Design review of a nanobody against an EthD domain-containing protein

The binder covered a surface of a bacterial EthD domain-containing protein where helices lie beside strands. The helices offered a mix of charged and hydrophobic side chains, while the strands offered side chains to pack against and backbone groups free to hydrogen bond. The binder was a nanobody (VHH) of 124 residues.

Target sequence: MSICRTTIVEFHTEADAEALIKDYNENYESMFPTVEIVLNSKVNPTTTINNAVFADMESIEKTDSEARQAFLEKHKNGMKNVITYVGEVTLSK

Starting nanobody sequence: QVQLVESGGGLVQTGDSLRLSCAASGRTISNYGLGWFRQAPGKERELVAAIEGIDDDTYYADFAKGRFTISRDNAKNMLYLRMSSLKPEDTAVYYCAASLEPLSVRRPEGYEYWGQGTQVTVSS

All structures and outcomes here were computed from models of the interface, and none was measured in an experiment. Residues are numbered sequentially along each chain, not by an antibody scheme.

In the starting model, the nanobody's CDR3 ran across both the helices and the strands. CDR2 met the helix carrying target Q69, L72, E73 and K76, while CDR1 and the N-terminus reached target E61. Each round mutated the current lead, meaning the best design up to that point, and was compared with it.

Round 1. S104A, in CDR3, likely left complex formation about unchanged. Binder S104 had packed against target V82, I83 and T84 and hydrogen bonded to the backbone of V82 and T84. Alanine, lacking the hydroxyl, gave up the hydrogen bonds but kept all of that packing. Elsewhere, binder L100 lost touch with target E61. The hydroxyl seemed dispensable, perhaps because its bonds only repaid the cost of stripping water from it. The starting design remained the current lead.

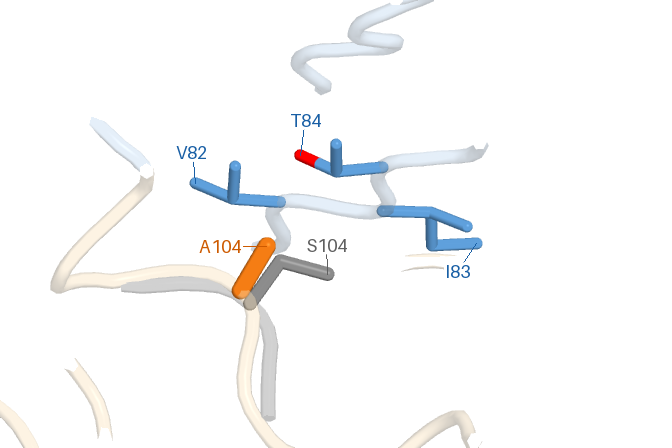
S104A beside target V82, I83 and T84, with the old side chain gray, the new one orange and target residues blue, as in all the close-ups. Each close-up shows one of several predicted models, with close polar atoms joined by dashes; the text counts only contacts that most of the models share.

Round 2. S104A together with E112D, both in CDR3, gave a variant predicted to associate more readily than the current lead. Binder A104 behaved as before. At binder position 112, the shorter aspartate kept the salt bridge to target R5 but shed the glutamate's packing on target M57 and V86, and binder R107 came off target Y85. Since S104A alone had been neutral, the gain pointed to E112D, at least alongside alanine. The contact losses did not explain it, although a shorter acid may cost less to immobilize. Both mutations were carried forward.

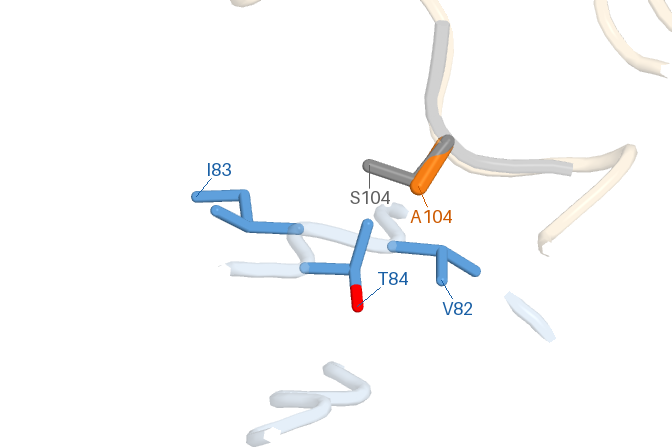
S104A, one of this round's mutations, with target V82, I83 and T84.

Round 3. For R106Q and E109W, both in CDR3, the predicted change in binding was a decrease. Binder R106 had only grazed target N81, and glutamine found no lasting partner. Tryptophan at 109 packed on target Y85, as glutamate had, and made a backbone hydrogen bond with target V86. Binder N31 gained a hydrogen bond to target S65, and binder D112 picked up target M57. However, binder A104 lost its packing on target V82, I83 and T84. The pair may have lifted that part of the loop off the strand, though neither mutation could be singled out. Both were dropped.

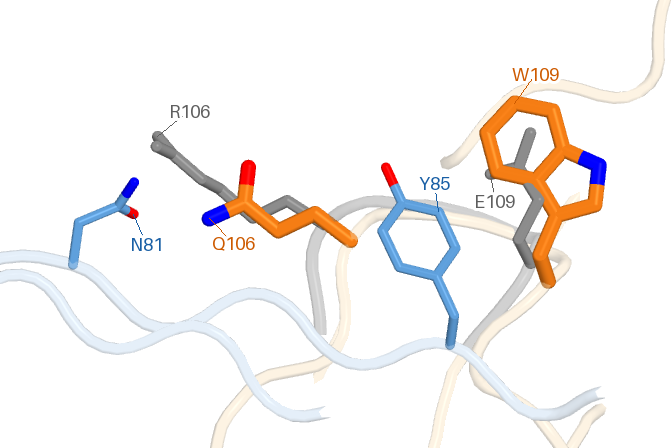
E109W and R106Q with target N81 and Y85.

Round 4. With R106S and Y113F, again in CDR3, the modelled interaction with the target suffered badly. Serine at 106 made no steady contact. Binder Y113 had hydrogen bonded to target E61, whereas phenylalanine, with no hydroxyl, could only pack against E61 and M57. Binder R107 regained target Y85, but binder D55, E101 and A104 lost packing on target K76, T84 and V82, respectively. Depriving a carboxylate of its donor was a plausible cause. Yet this round and the previous one both removed R106, so an indirect role for that arginine could not be excluded. Neither mutation was kept.

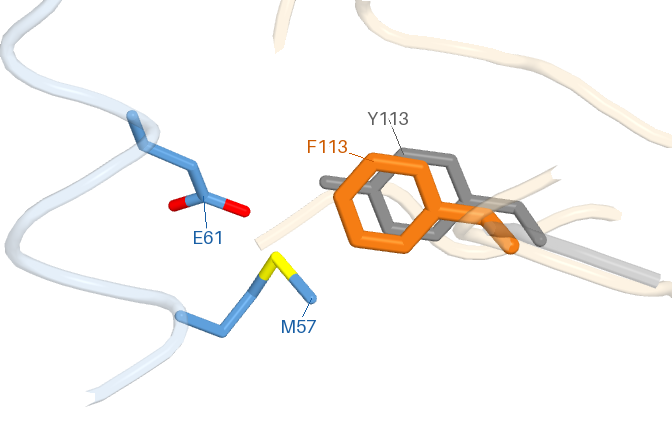
Y113F with target M57 and E61.

Round 5. I54V in CDR2 and G110S in CDR3 gave a predicted hold on the target that was firmer than the current lead's. Valine, one carbon smaller than isoleucine, stayed on target L72 and E73 but released Q69. Binder G110 had only skimmed target R5, T84 and Y85, while serine packed on T84 and hydrogen bonded to its backbone. In CDR1, binder N31 gained a hydrogen bond to target D64 and packing on D64 and Q69. The smaller valine may have let CDR1 settle closer while the serine fastened CDR3 to the strand, but the credit belonged to the pair. This variant became the current lead.

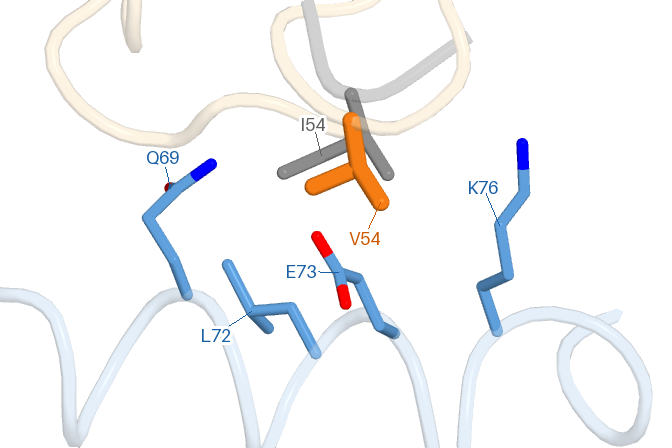
I54V with target Q69, L72, E73 and K76.

Round 6. N31Y in CDR1 with S99R in CDR3 ranked far below the current lead in predicted binding. Binder N31 had packed and hydrogen bonded with target D64 and Q69, a role suited to a compact amide, and binder S99 had lightly touched target T84. The variant could not be placed on the target with confidence, so its contacts were unknown. Both replacements were much larger, and either might have crowded the interface. They were discarded.

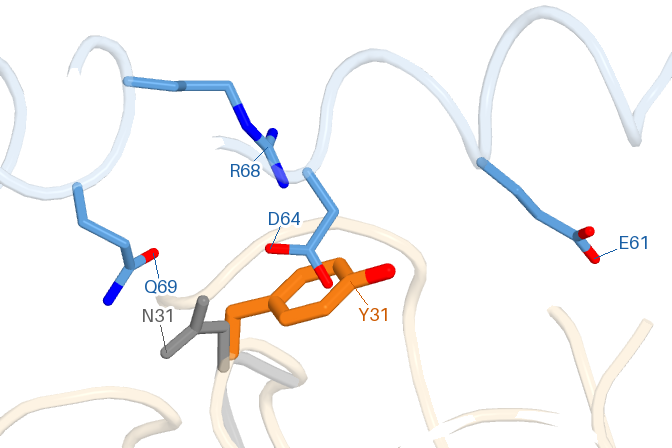
N31Y, with the variant laid onto the earlier design's pose, near target E61, D64, R68 and Q69.

Round 7. G53S, in CDR2, likely disfavored complex formation strongly. The backbone of binder G53 had hydrogen bonded to target Q69, which serine merely brushed. Binder N31 also lost its hydrogen bond to target D64 and its packing on D64 and Q69, gaining a bond to target S65 instead. Glycine probably allowed a close approach or a backbone shape that even a small side chain disturbed, with effects that spread to CDR1. The glycine stayed.

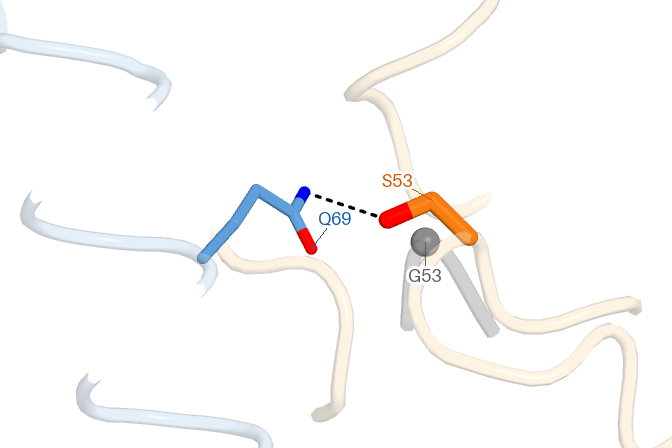
G53S with target Q69.

Round 8. The S110K variant, altered in CDR3, was expected to associate far less readily than the current lead. Binder S110 had rested on target T84 and bonded to its backbone, and with lysine there the model found no reliable pose. A long, charged side chain presumably could not fit where glycine and serine had, and it may also have been repelled by nearby target R5. Serine was retained.

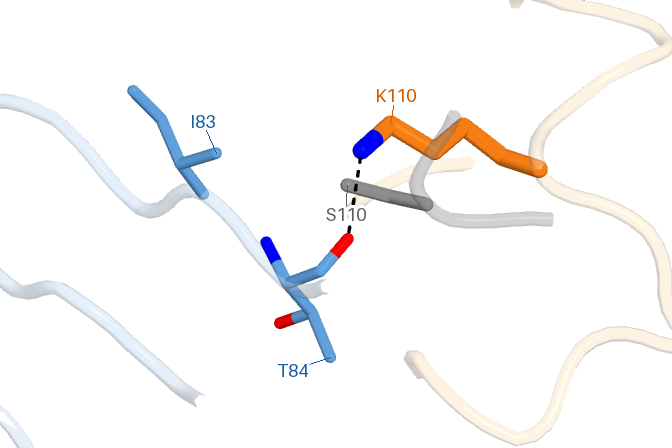
S110K with target I83 and T84.

Round 9. L100S and R107P, both in CDR3, brought a large decrease in computed binding. Binder L100 had packed on target I60 and E61 while its backbone bonded to target R68, and binder R107 had lain against target I83. No trustworthy pose emerged for the variant. Serine would remove hydrophobic cover from I60, and proline would constrain the loop's backbone, so either could have been responsible. The current lead was unchanged.

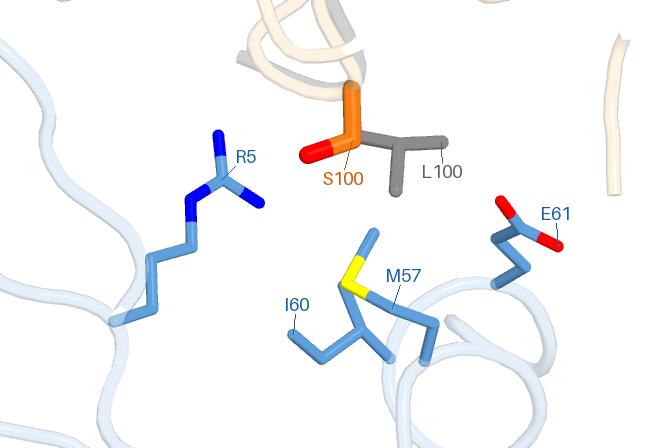
L100S with target R5, M57, I60 and E61.

Round 10. With G53E, in CDR2, the predicted interaction suffered severely. The current lead had a backbone hydrogen bond from binder G53 to target Q69, whereas the glutamate variant had no dependable placement at all. A small neutral side chain and a larger acidic one had now both fared poorly here, which suggested a need for glycine itself more than a problem of charge. The mutation was set aside.

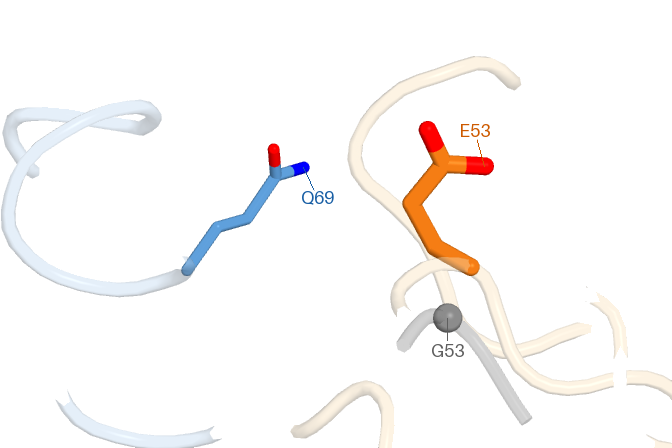
G53E with target Q69.

Round 11. Judged against the current lead, E52D in CDR2 had a firmer modelled hold on the target. Aspartate preserved the glutamate's salt bridge with target K76, and binder D57 added packing against the same lysine. Binder residues 52, 55 and 57 formed an acidic cluster around K76, and shortening one member may have let the others fit more snugly without sacrificing charge. E52D was carried forward.

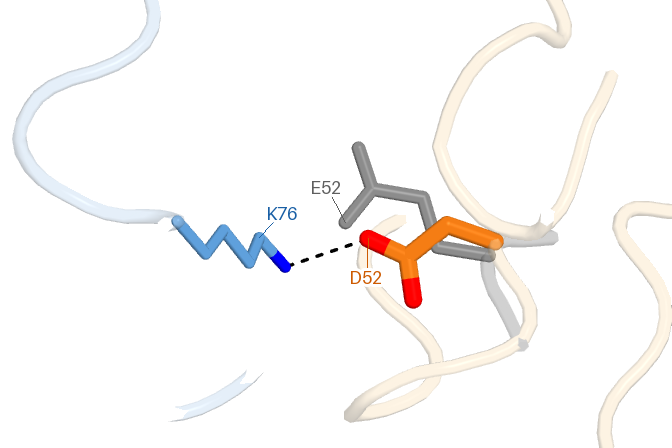
E52D with target K76.

Round 12. R27N in CDR1 with D57N in CDR2 fell far below the current lead in predicted binding. Binder R27 had packed on target E61, and binder D57 had both packed and formed a salt bridge with target K76. Each asparagine barely reached its respective partner. D57N kept nearly the same shape while removing the charge, which hinted that the salt bridge mattered, but the loss at 27 could also have contributed. Neither was adopted.

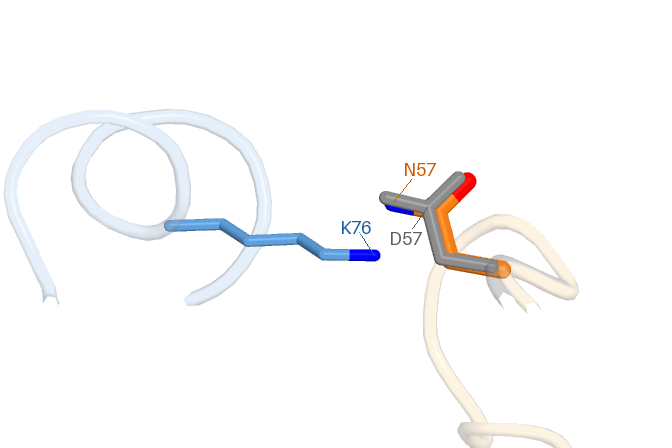
D57N with target K76.

Round 13. D52R, in CDR2, likely worked heavily against complex formation. The salt bridge to target K76 disappeared, and arginine made no stable contact in its place. Binder N31 and G53 also lost their hold on target Q69. New contacts with target R5, packing from binder E101 and a salt bridge from binder D112, did not compensate. Both acids tried at 52 had paired with K76, so a long, positive side chain probably repelled the lysine and unsettled the neighboring loops. Aspartate stayed.

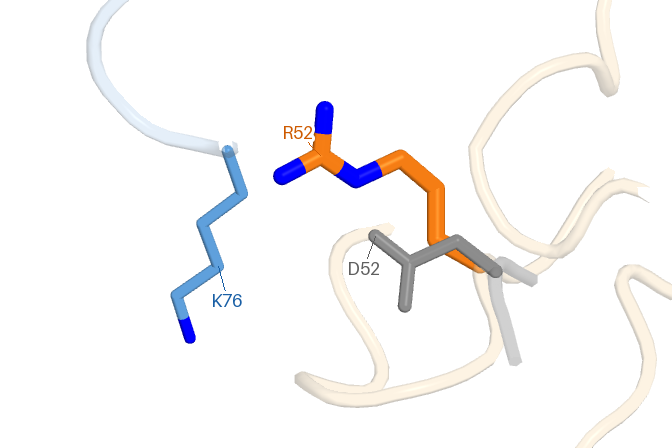
D52R with target K76.

Round 14. Y32T in CDR1 and P102L in CDR3 gave a variant predicted to associate much less readily than the current lead. Binder Y32 had just touched target D64, and threonine made no lasting contact. Leucine at 102 kept proline's packing on target L72 and extended to Q69. Around Q69, binder N31 lost its packing and binder G53 its backbone hydrogen bond, while binder V54 formed one instead. Binder D57 lost packing on target K76, and binder E101 gained packing and a salt bridge with target R5. Leucine may have intruded near Q69, or the loops may have needed the rigid proline or the aromatic ring for support. Both mutations were dropped.

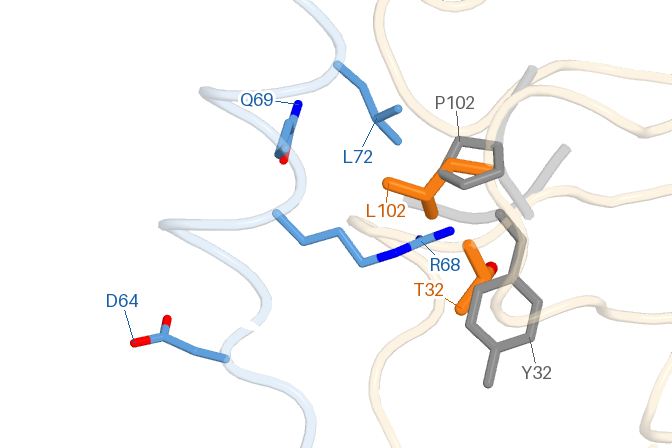
P102L and Y32T with target D64, R68, Q69 and L72.

Round 15. For D57L, in CDR2, the predicted change in binding was a steep decrease. Binder D57 had packed against target K76 and paired with its charge, and leucine did neither. This single mutation isolated the position as round 12 had not. Since neither the amide nor the hydrophobic replacement engaged K76 properly, the negative charge was probably what held this residue there. D57 was retained.

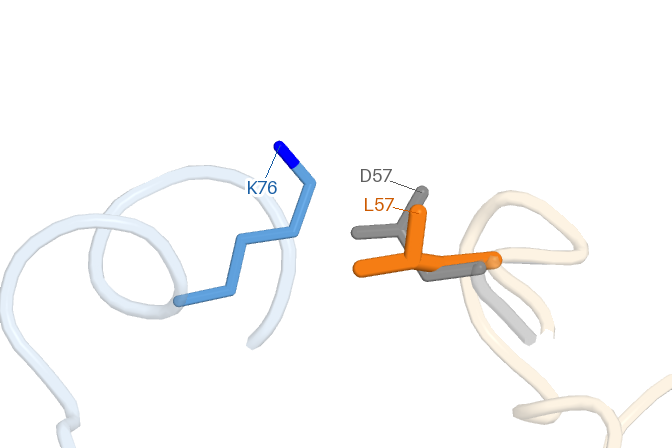
D57L with target K76.

Round 16. With D55H in CDR2 and L103F in CDR3, the computed interaction suffered greatly. Binder D55 had supplied packing and a salt bridge to target K76, and binder L103 had nestled among target L72, K76, M79 and V82. The variant's position on the target was too uncertain to assign contacts. Histidine removed an acid from the cluster, and phenylalanine may have been too bulky for the leucine's niche, but the two effects could not be separated. Neither mutation was kept.

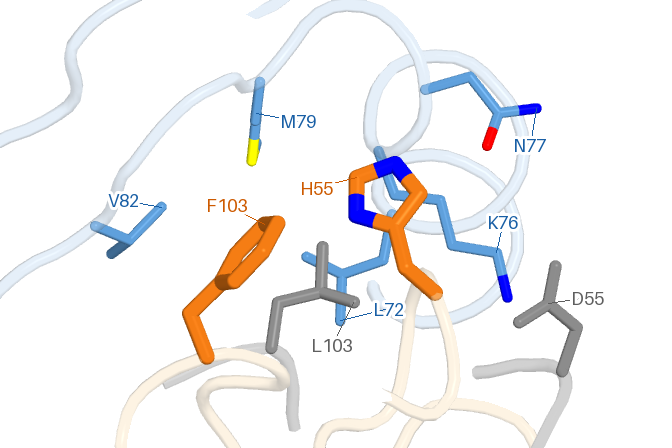
L103F and D55H with target L72, K76, N77, M79 and V82.

The best design overall was the one from round 11, carrying E52D, I54V, S104A, G110S and E112D. Its predicted binding was far better than that of the starting design, and its interface was modelled with confidence.

Final nanobody sequence: QVQLVESGGGLVQTGDSLRLSCAASGRTISNYGLGWFRQAPGKERELVAAIDGVDDDTYYADFAKGRFTISRDNAKNMLYLRMSSLKPEDTAVYYCAASLEPLAVRRPESYDYWGQGTQVTVSS

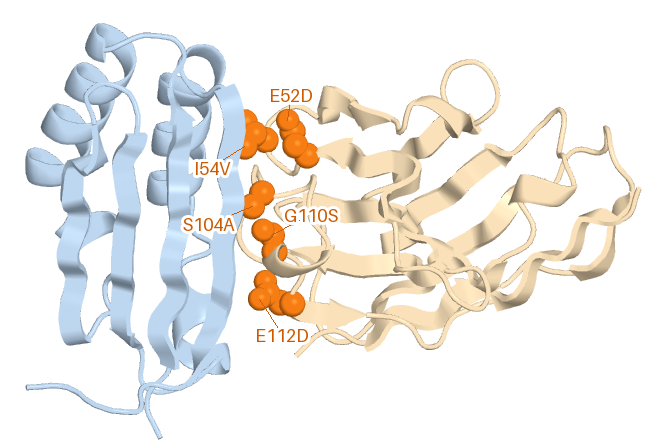
The whole final complex, with the target pale blue, the binder pale orange and the side chains that differ from the start as orange spheres.

On the helical side, the predictions favored negative charge around target K76, supplied by aspartates at binder 52, 55 and 57, with direct evidence from single mutations at 52 and 57. Near target Q69 they favored glycine at binder 53. The best model also placed a compact amide at binder 31 against target D64 and Q69, and modest hydrophobic residues, binder V54, P102 and L103, around target L72. Binder L100 covered target I60, E101 paired with target R68, and Y113 hydrogen bonded to target E61, although none of these residues was tested alone.

Along the strand, the predictions favored small side chains: alanine or serine at binder 104 against target V82 to T84, and serine at 110, which could reach the T84 backbone. Aspartate was preferred at binder 112, though its salt bridge to target R5 came and went, and in the final model it packed on target M57 instead. The changes to avoid, by these predictions, were a side chain at binder 53, lysine at 110, and neutralizing or reversing the acids facing target K76. Bulkier residues at binder 31, 99, 102, 103 and 109, and replacements of R106, appeared only in pairs that fared worse, and so remained suspect without being individually ruled out.